Nanobody substitutions against a Nocardia DUF3263 protein

This site on the DUF3263 domain-containing protein from Nocardia poses a problem of mixed chemistry. Its largely helical surface sets aromatic rings and a proline among aspartates and arginines, so a binder must cover nonpolar groups without stranding charges away from water.

Target sequence: MNYDSSWVRSSMSQLGFLQSARSIDAELGPLIDFAIRWAPFGGADCGDLLISFGVGRRSFVEMVHAGLRPRRTDNQQVRWLKRRLLDALASAWHVDTAASPGSVR

Starting nanobody sequence: ELQLVESGGGLVQAGGSLTVSCAASGFTVSSYNMGWSRQAPGKERELVAAINKGGIILYADTVKGRFTISRDNAKNTLYLQMNSLKPEDTAMYYCAKLSTALGGGASYWGQGTQVTVSG

Backbone model:
Amino acid sequence: MNYDSSWVRSSMSQLGFLQSARSIDAELGPLIDFAIRWAPFGGADCGDLLISFGVGRRSFVEMVHAGLRPRRTDNQQVRWLKRRLLDALASAWHVDTAASPGSVR
Amino acid sequence: ELQLVESGGGLVQAGGSLTVSCAASGFTVSSYNMGWSRQAPGKERELVAAINKGGIILYADTVKGRFTISRDNAKNTLYLQMNSLKPEDTAMYYCAKLSTALGGGASYWGQGTQVTVSG
């Protein structure tokens, strides 16, 4: 994934759509906005997160992921956008969003 | 030896403009995430502006629209153009070679240059 200016602009537009659809808790919007802006840098360091949000990196990422969790009332478009943003931010911030159970012999 | 040397600070009237510079040696600025941080007495350090290897730029909301980060790769120098300065911009300004989340190392910065904005 190339996290360039176009990706940032597109992702901010997608966040705006999700907010206008009232699909994200209002208090989590600023955290997701911050996560998008820092994606081209591989995420923010712990010092900047503590100053801006009073939390460490792990707690910050968990809050962003919780904010993008699909709700039962979300339509298919909202669910798709939330998943797309969640996957892209997890990759940019170098966070394992899920363990992939392998069938091993 | 890696060095970052800031210069160009000074006393400026509110509403004025100032450019600070950062001459880098021991590494190439275009190969790293670079930035400007500031710290006023008794306050926490604040990242003001950053530029990544690919030229993507990020500004703190408190300076967006007023400050411009740039680099001159031929001179191996980072700049911060500060316009519409306010007294709350008064701080020691540090050039930084930014660490990434995966890099594990701390950001490296120089000794700073003082910017004082009087009302």

All structures and changes in binding described here come from computation, and none has been measured. Numbering is sequential along each chain and follows no antibody scheme.

At the start, the binder's N33 in CDR1 and A50, N52, I56 and L58 in CDR2 meet a patch formed by target D4, S5, R37, W38, P40 and F41. In CDR3, A101 and L102 reach target R57 and H94, while framework E44 and L47 rest on target I51 and W38. Every substitution is made in the binder and judged against the working design, meaning the best one so far.

1. Q: What happens with N33→T in CDR1 and L102→I in CDR3? A: Predicted affinity decreases, and the starting design stays. N33 lies against target F41, and L102 against target H94. Both replacements branch close to the backbone, which may spoil that packing, but the variant cannot be placed reliably and neither substitution can be singled out.

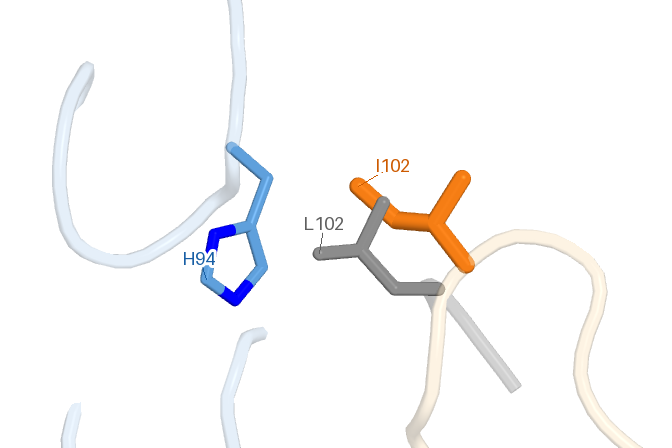
L102→I beside target H94, with the variant laid onto the earlier pose, the old side chain gray, the new one orange and the target blue. The close-ups each come from a single predicted structure, whose polar contacts are dashed; only those that persist from model to model count as bonds in the text.

2. Q: How does I57→T in CDR2 fare together with L102→G? A: Predicted affinity is essentially unchanged, so neither is kept. Either residue at 57 only grazes target F41. Glycine at 102 gives up the packing on target H94 and just brushes target R57, suggesting that the leucine's contact is dispensable, unless threonine compensates for it.

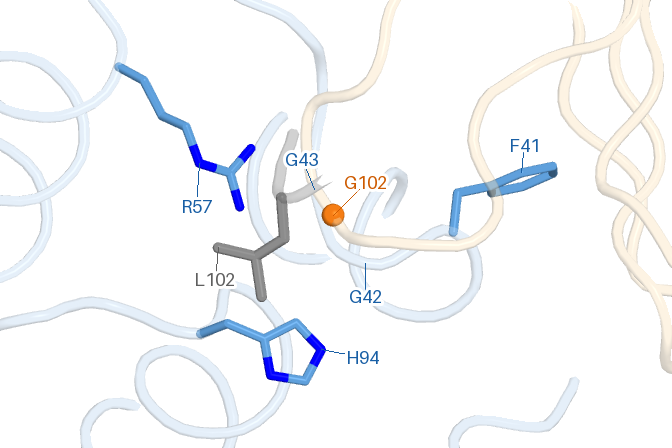
L102→G near target R57 and H94, with the old binder laid onto the new pose.

3. Q: What follows from N52→S and L58→V, both in CDR2? A: The predicted effect is negative. N52 hydrogen-bonds to the backbone of target P40 and leans on F41, while L58 spans target R37, W38 and F41. Shorter side chains may fall short of these partners, though the new pose is uncertain and the two effects cannot be separated.

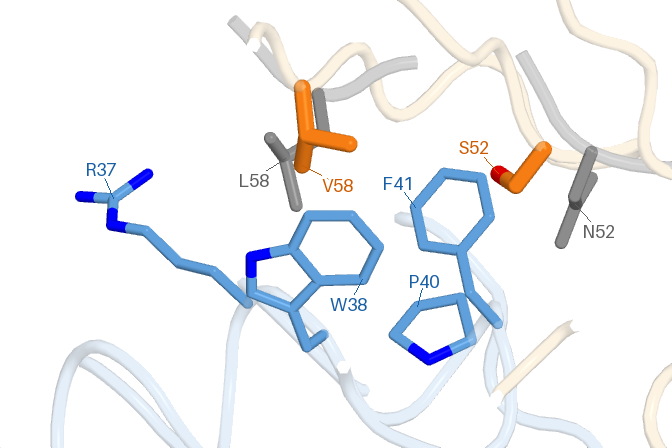
N52→S and L58→V with target R37, W38, P40 and F41.

4. Q: What does L58→W do alone? A: Predicted affinity decreases sharply. Leucine fits against target R37, W38 and F41, whereas the tryptophan variant has no dependable pose. An indole might seem a natural partner for aromatic neighbors, but it is probably too bulky for this space.

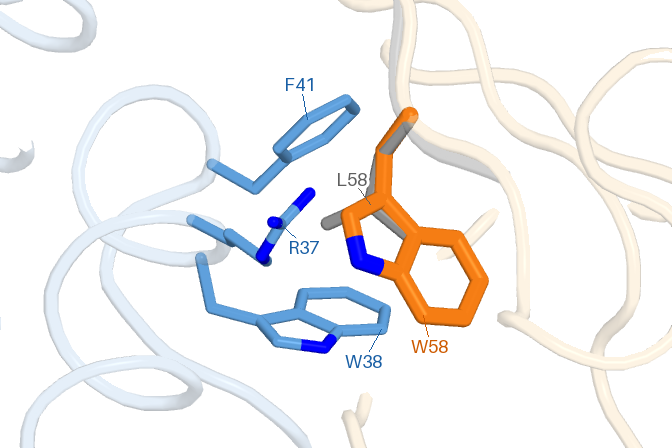
L58→W laid onto the earlier pose beside target R37, W38 and F41.

5. Q: What is the result of I56→V in CDR2? A: Predicted affinity increases, and this becomes the working design. Isoleucine touches target D4, S5 and P40. Valine, one carbon smaller, keeps D4 and P40 but lets go of S5. It may fit more comfortably while preserving a branched nonpolar surface against the proline.

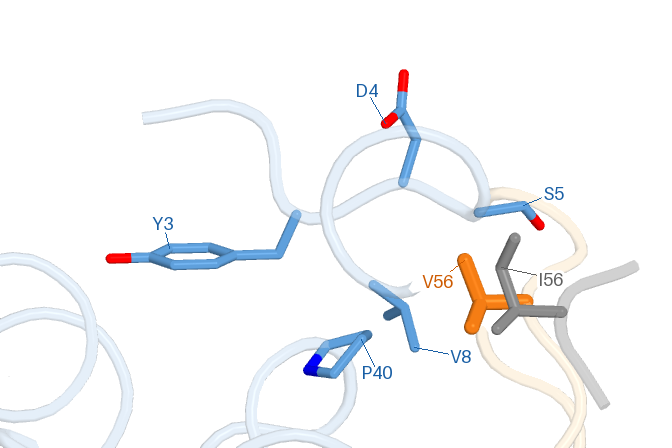
I56→V among target Y3, D4, S5, V8 and P40.

6. Q: What happens when I57→T is paired with A101→G in CDR3? A: The predicted effect is positive, and both are carried forward. Neither position holds a lasting contact in the preceding working design, and afterward T57 merely skims target F41. Elsewhere, the backbone of binder T100 gains a hydrogen bond to target R57, and binder L102 settles against the same arginine. Glycine may let the loop adjust, but its contribution is not isolated.

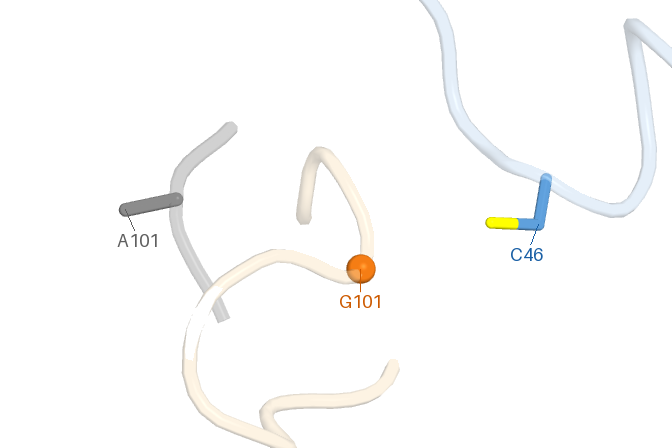
A101→G near target C46, with the old binder laid onto the new pose.

7. Q: How does A106→G in CDR3 affect the design? A: Predicted affinity increases, so G106 joins the working design. Neither alanine nor glycine keeps in contact with the target, leaving the gain unexplained by contacts. Glycine's wider range of backbone angles could suit this loop.

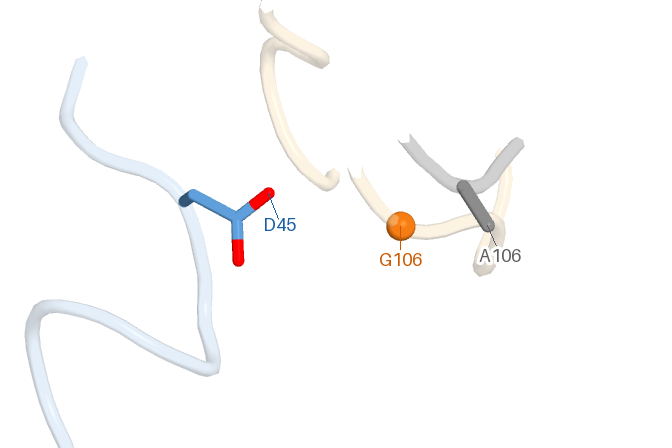
A106→G near target D45.

8. Q: What comes of S107→E in CDR3? A: The predicted effect is strongly negative. Serine hydrogen-bonds to target D45, whereas glutamate finds no stable partner. The pose shifts, and although the backbone of binder G105 now bonds to D45, binder L98 loses its packing on target W38. Replacing a hydroxyl donor with a negative charge probably sets up repulsion with the aspartate.

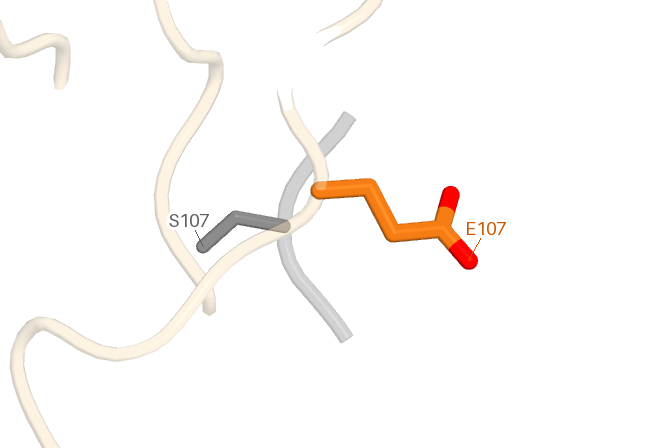
S107→E with the old binder laid onto the new pose and no target residue near enough to draw.

9. Q: What do V29→F in CDR1 and L58→R do together? A: Predicted affinity decreases greatly, and no trustworthy pose emerges. V29 has no regular target contact, but L58 sits against target R37, W38 and F41. Arginine there would bring a positive charge close to R37, a plausible cost, although the phenylalanine may also contribute.

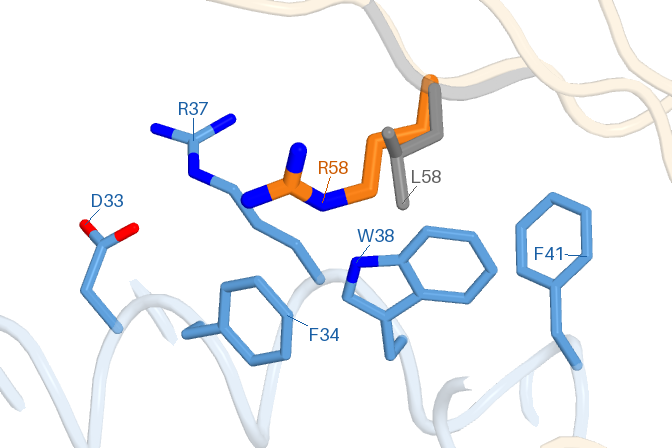
L58→R laid onto the earlier pose near target D33, F34, R37, W38 and F41.

10. Q: How does the design respond to A50→H in CDR2? A: There is a large decrease in predicted affinity. Alanine's methyl group rests on target F41, and a polar imidazole ring probably cannot fit in the same space. The variant's placement is too uncertain to confirm this.

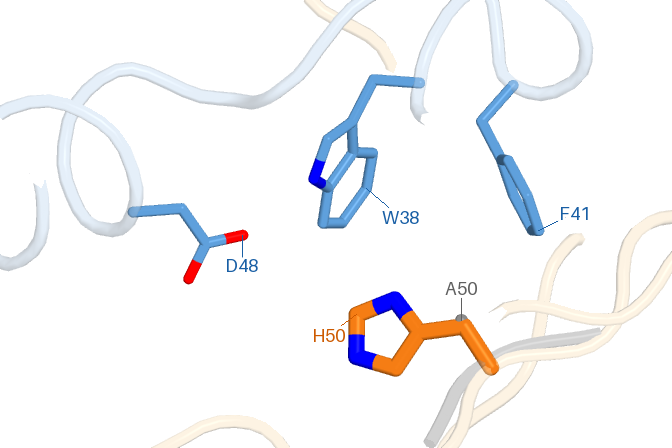
A50→H with target W38, F41 and D48.

11. Q: What is the effect of N52→F? A: The predicted effect is heavily negative, with no reliable arrangement of the complex. Asparagine both contacts target F41 and hydrogen-bonds to the P40 backbone. Phenylalanine's side chain cannot make that bond, and its ring may crowd the site as well.

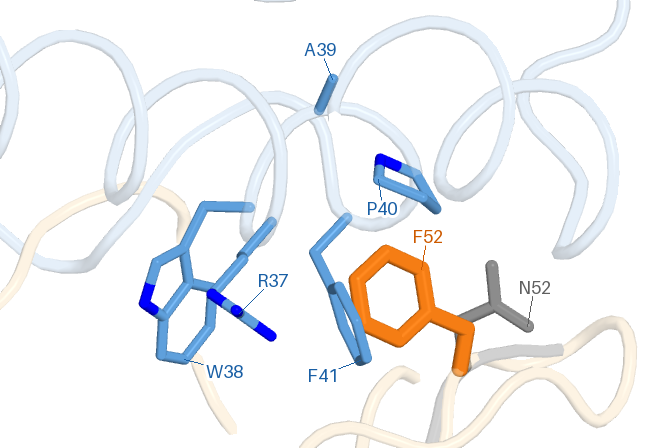
N52→F laid onto the earlier pose beside target W38, P40 and F41.

12. Q: What happens with N33→V? A: Predicted affinity decreases steeply. In the working design, N33 lies against target F41 and also hydrogen-bonds to its backbone. Valine retains the packing but loses the bond, and binder L98 comes away from target W38. Nonpolar contact alone appears insufficient at position 33.

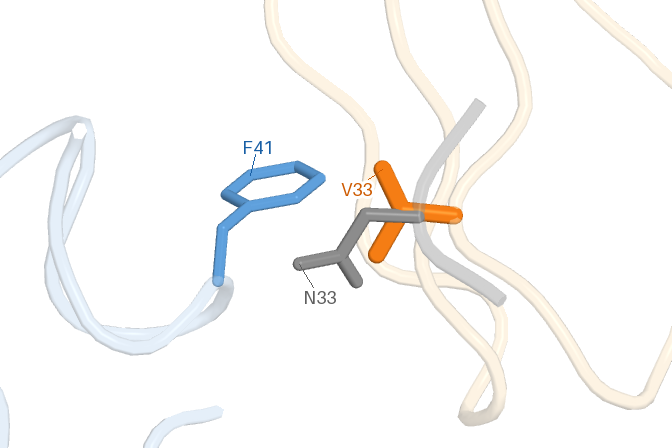
N33→V beside target F41.

13. Q: What does S99→G do in CDR3? A: Its predicted effect is negative. Serine's glancing contact with target D45 disappears, as does the packing of binder L98 on target W38 and of binder L102 on target R57. Serine may help hold the loop in a shape that presents both leucines.

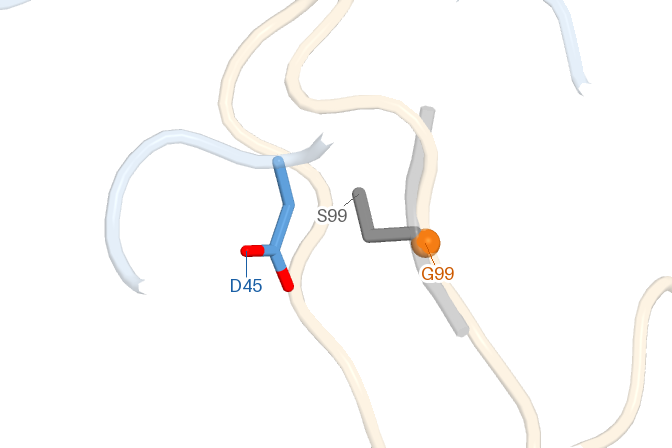
S99→G near target D45.

14. Q: How does I51→V in CDR2 compare with the working design? A: The predicted effect is about neutral, and isoleucine stays. Both residues make only marginal contact with target F41, so trimming one carbon seems to leave the interface much as it is.

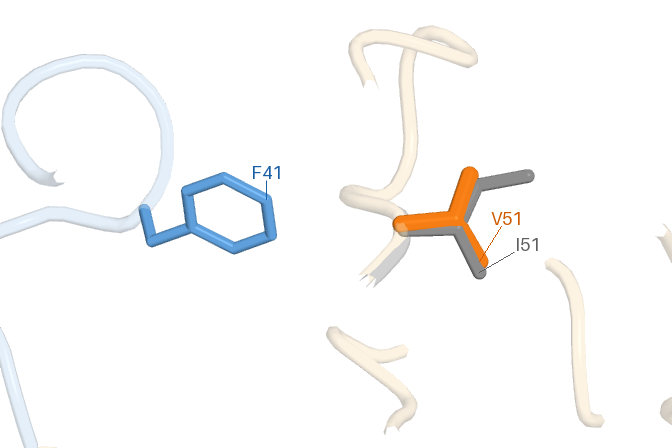
I51→V near target F41.

15. Q: What follows from L98→W in CDR3? A: Predicted affinity decreases by a wide margin. Leucine nestles against target W38, but tryptophan makes no lasting contact with the target. The larger, rigid ring apparently cannot take up leucine's position.

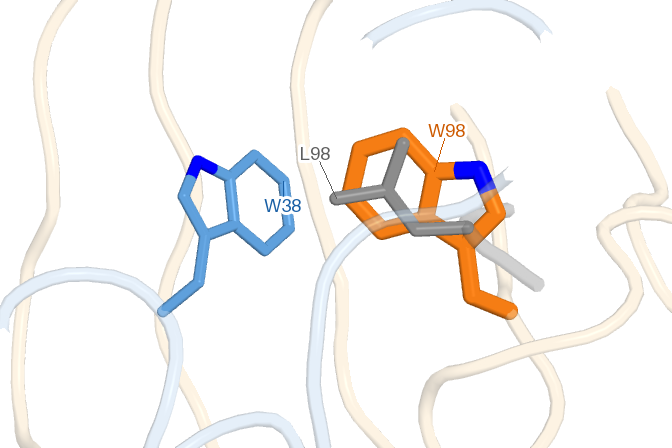
L98→W with target W38.

16. Q: What is the result of N33→W? A: The predicted effect is strongly negative. The substitution removes the small amide that bonds to the backbone of target F41. No convincing pose is found, but the result fits the idea that this position needs a compact, precisely placed polar group.

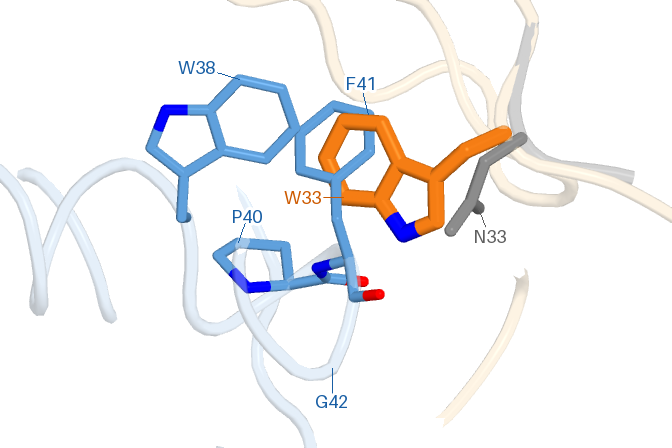
N33→W laid onto the earlier pose near target W38, P40, F41 and G42.

17. Q: How does V56→A fare? A: Predicted affinity decreases sharply, and the binder's position becomes uncertain. Valine contacts target D4 and P40, which a lone methyl group probably cannot cover. Since valine also outranks isoleucine, the preferred size here looks narrow.

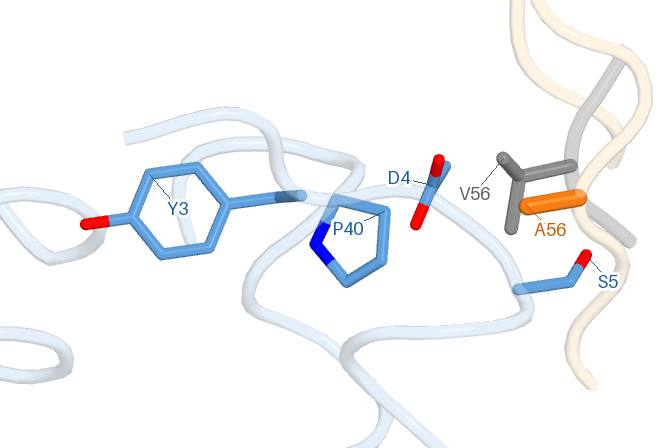
V56→A with target Y3, D4, S5 and P40.

18. Q: What comes of L58→E? A: A large negative effect is predicted. Glutamate still touches target R37, W38 and F41 and adds a salt bridge to R37, while binder A50 gains contact with W38. However, binder L98 and L102 lose their packing on target W38 and R57, respectively. Those losses and the cost of drawing a carboxylate out of water beside aromatic rings may outweigh the salt bridge.

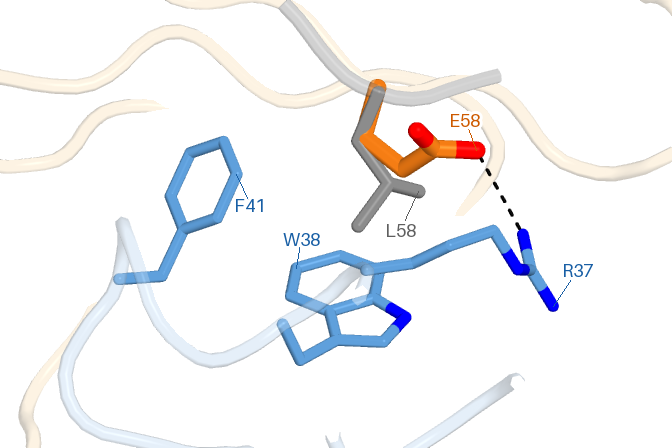
L58→E beside target R37, W38 and F41.

19. Q: What happens with I51→L and G101→L together? A: Predicted affinity decreases greatly. Position 51 still only grazes target F41. Unlike glycine, L101 reaches target R57 and H94, but binder L102 loses R57. The new leucine may displace its neighbor or restrict the loop, though a cost from L51 cannot be excluded.

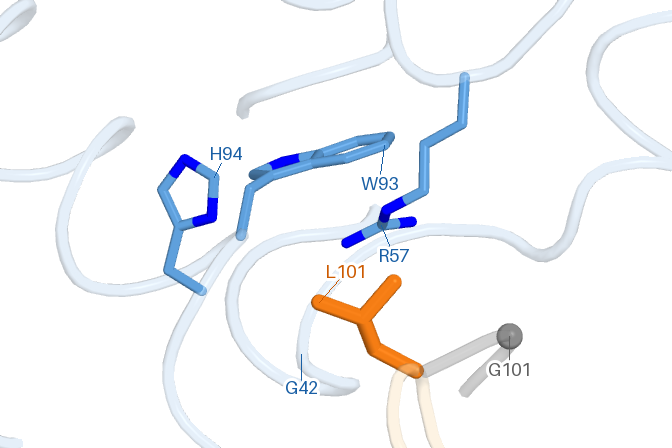
G101→L among target G42, R57, W93 and H94.

The best overall is design 7, which carries I56→V, I57→T, A101→G and A106→G. Its predicted affinity is far higher than that of the start.

Final sequence: ELQLVESGGGLVQAGGSLTVSCAASGFTVSSYNMGWSRQAPGKERELVAAINKGGVTLYADTVKGRFTISRDNAKNTLYLQMNSLKPEDTAMYYCAKLSTGLGGGGSYWGQGTQVTVSG

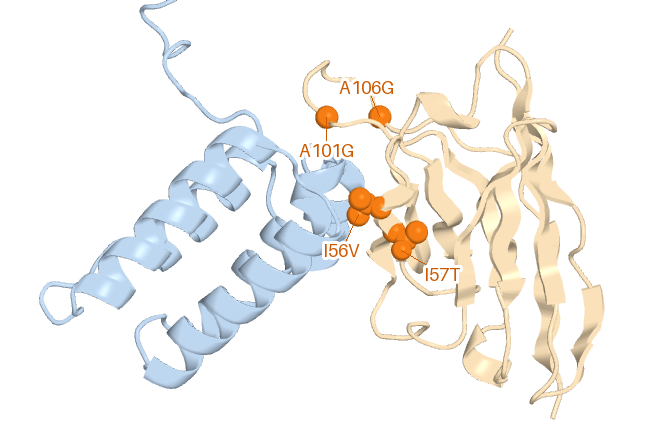
The whole final complex, with the target pale blue, the binder pale orange and side chains that differ from the start as orange spheres.

The predictions favor a close fit around target W38, P40 and F41. On the binder, that means asparagines at 33 and 52 to hydrogen-bond with the target backbone, a small alanine at 50, valine at 56, and leucines at 58 and 98. In the final model, framework L47 adds packing on target W38 and D48, and framework R45 forms a salt bridge with D48, though neither position is varied.

In CDR3, the predictions favor serines at 99 and 107 near target D45, glycine at 106, and glycine at 101 in combination with T57 in CDR2. Binder L102 covers target R57 and H94, but the evidence that it is needed is weaker. The predictions argue against bulky rings at binder positions 33, 50, 52, 58 and 98, charge at 58, an acid at 107, and shrinking 56 to alanine. An added contact is a poor guide here when it comes at the expense of existing packing.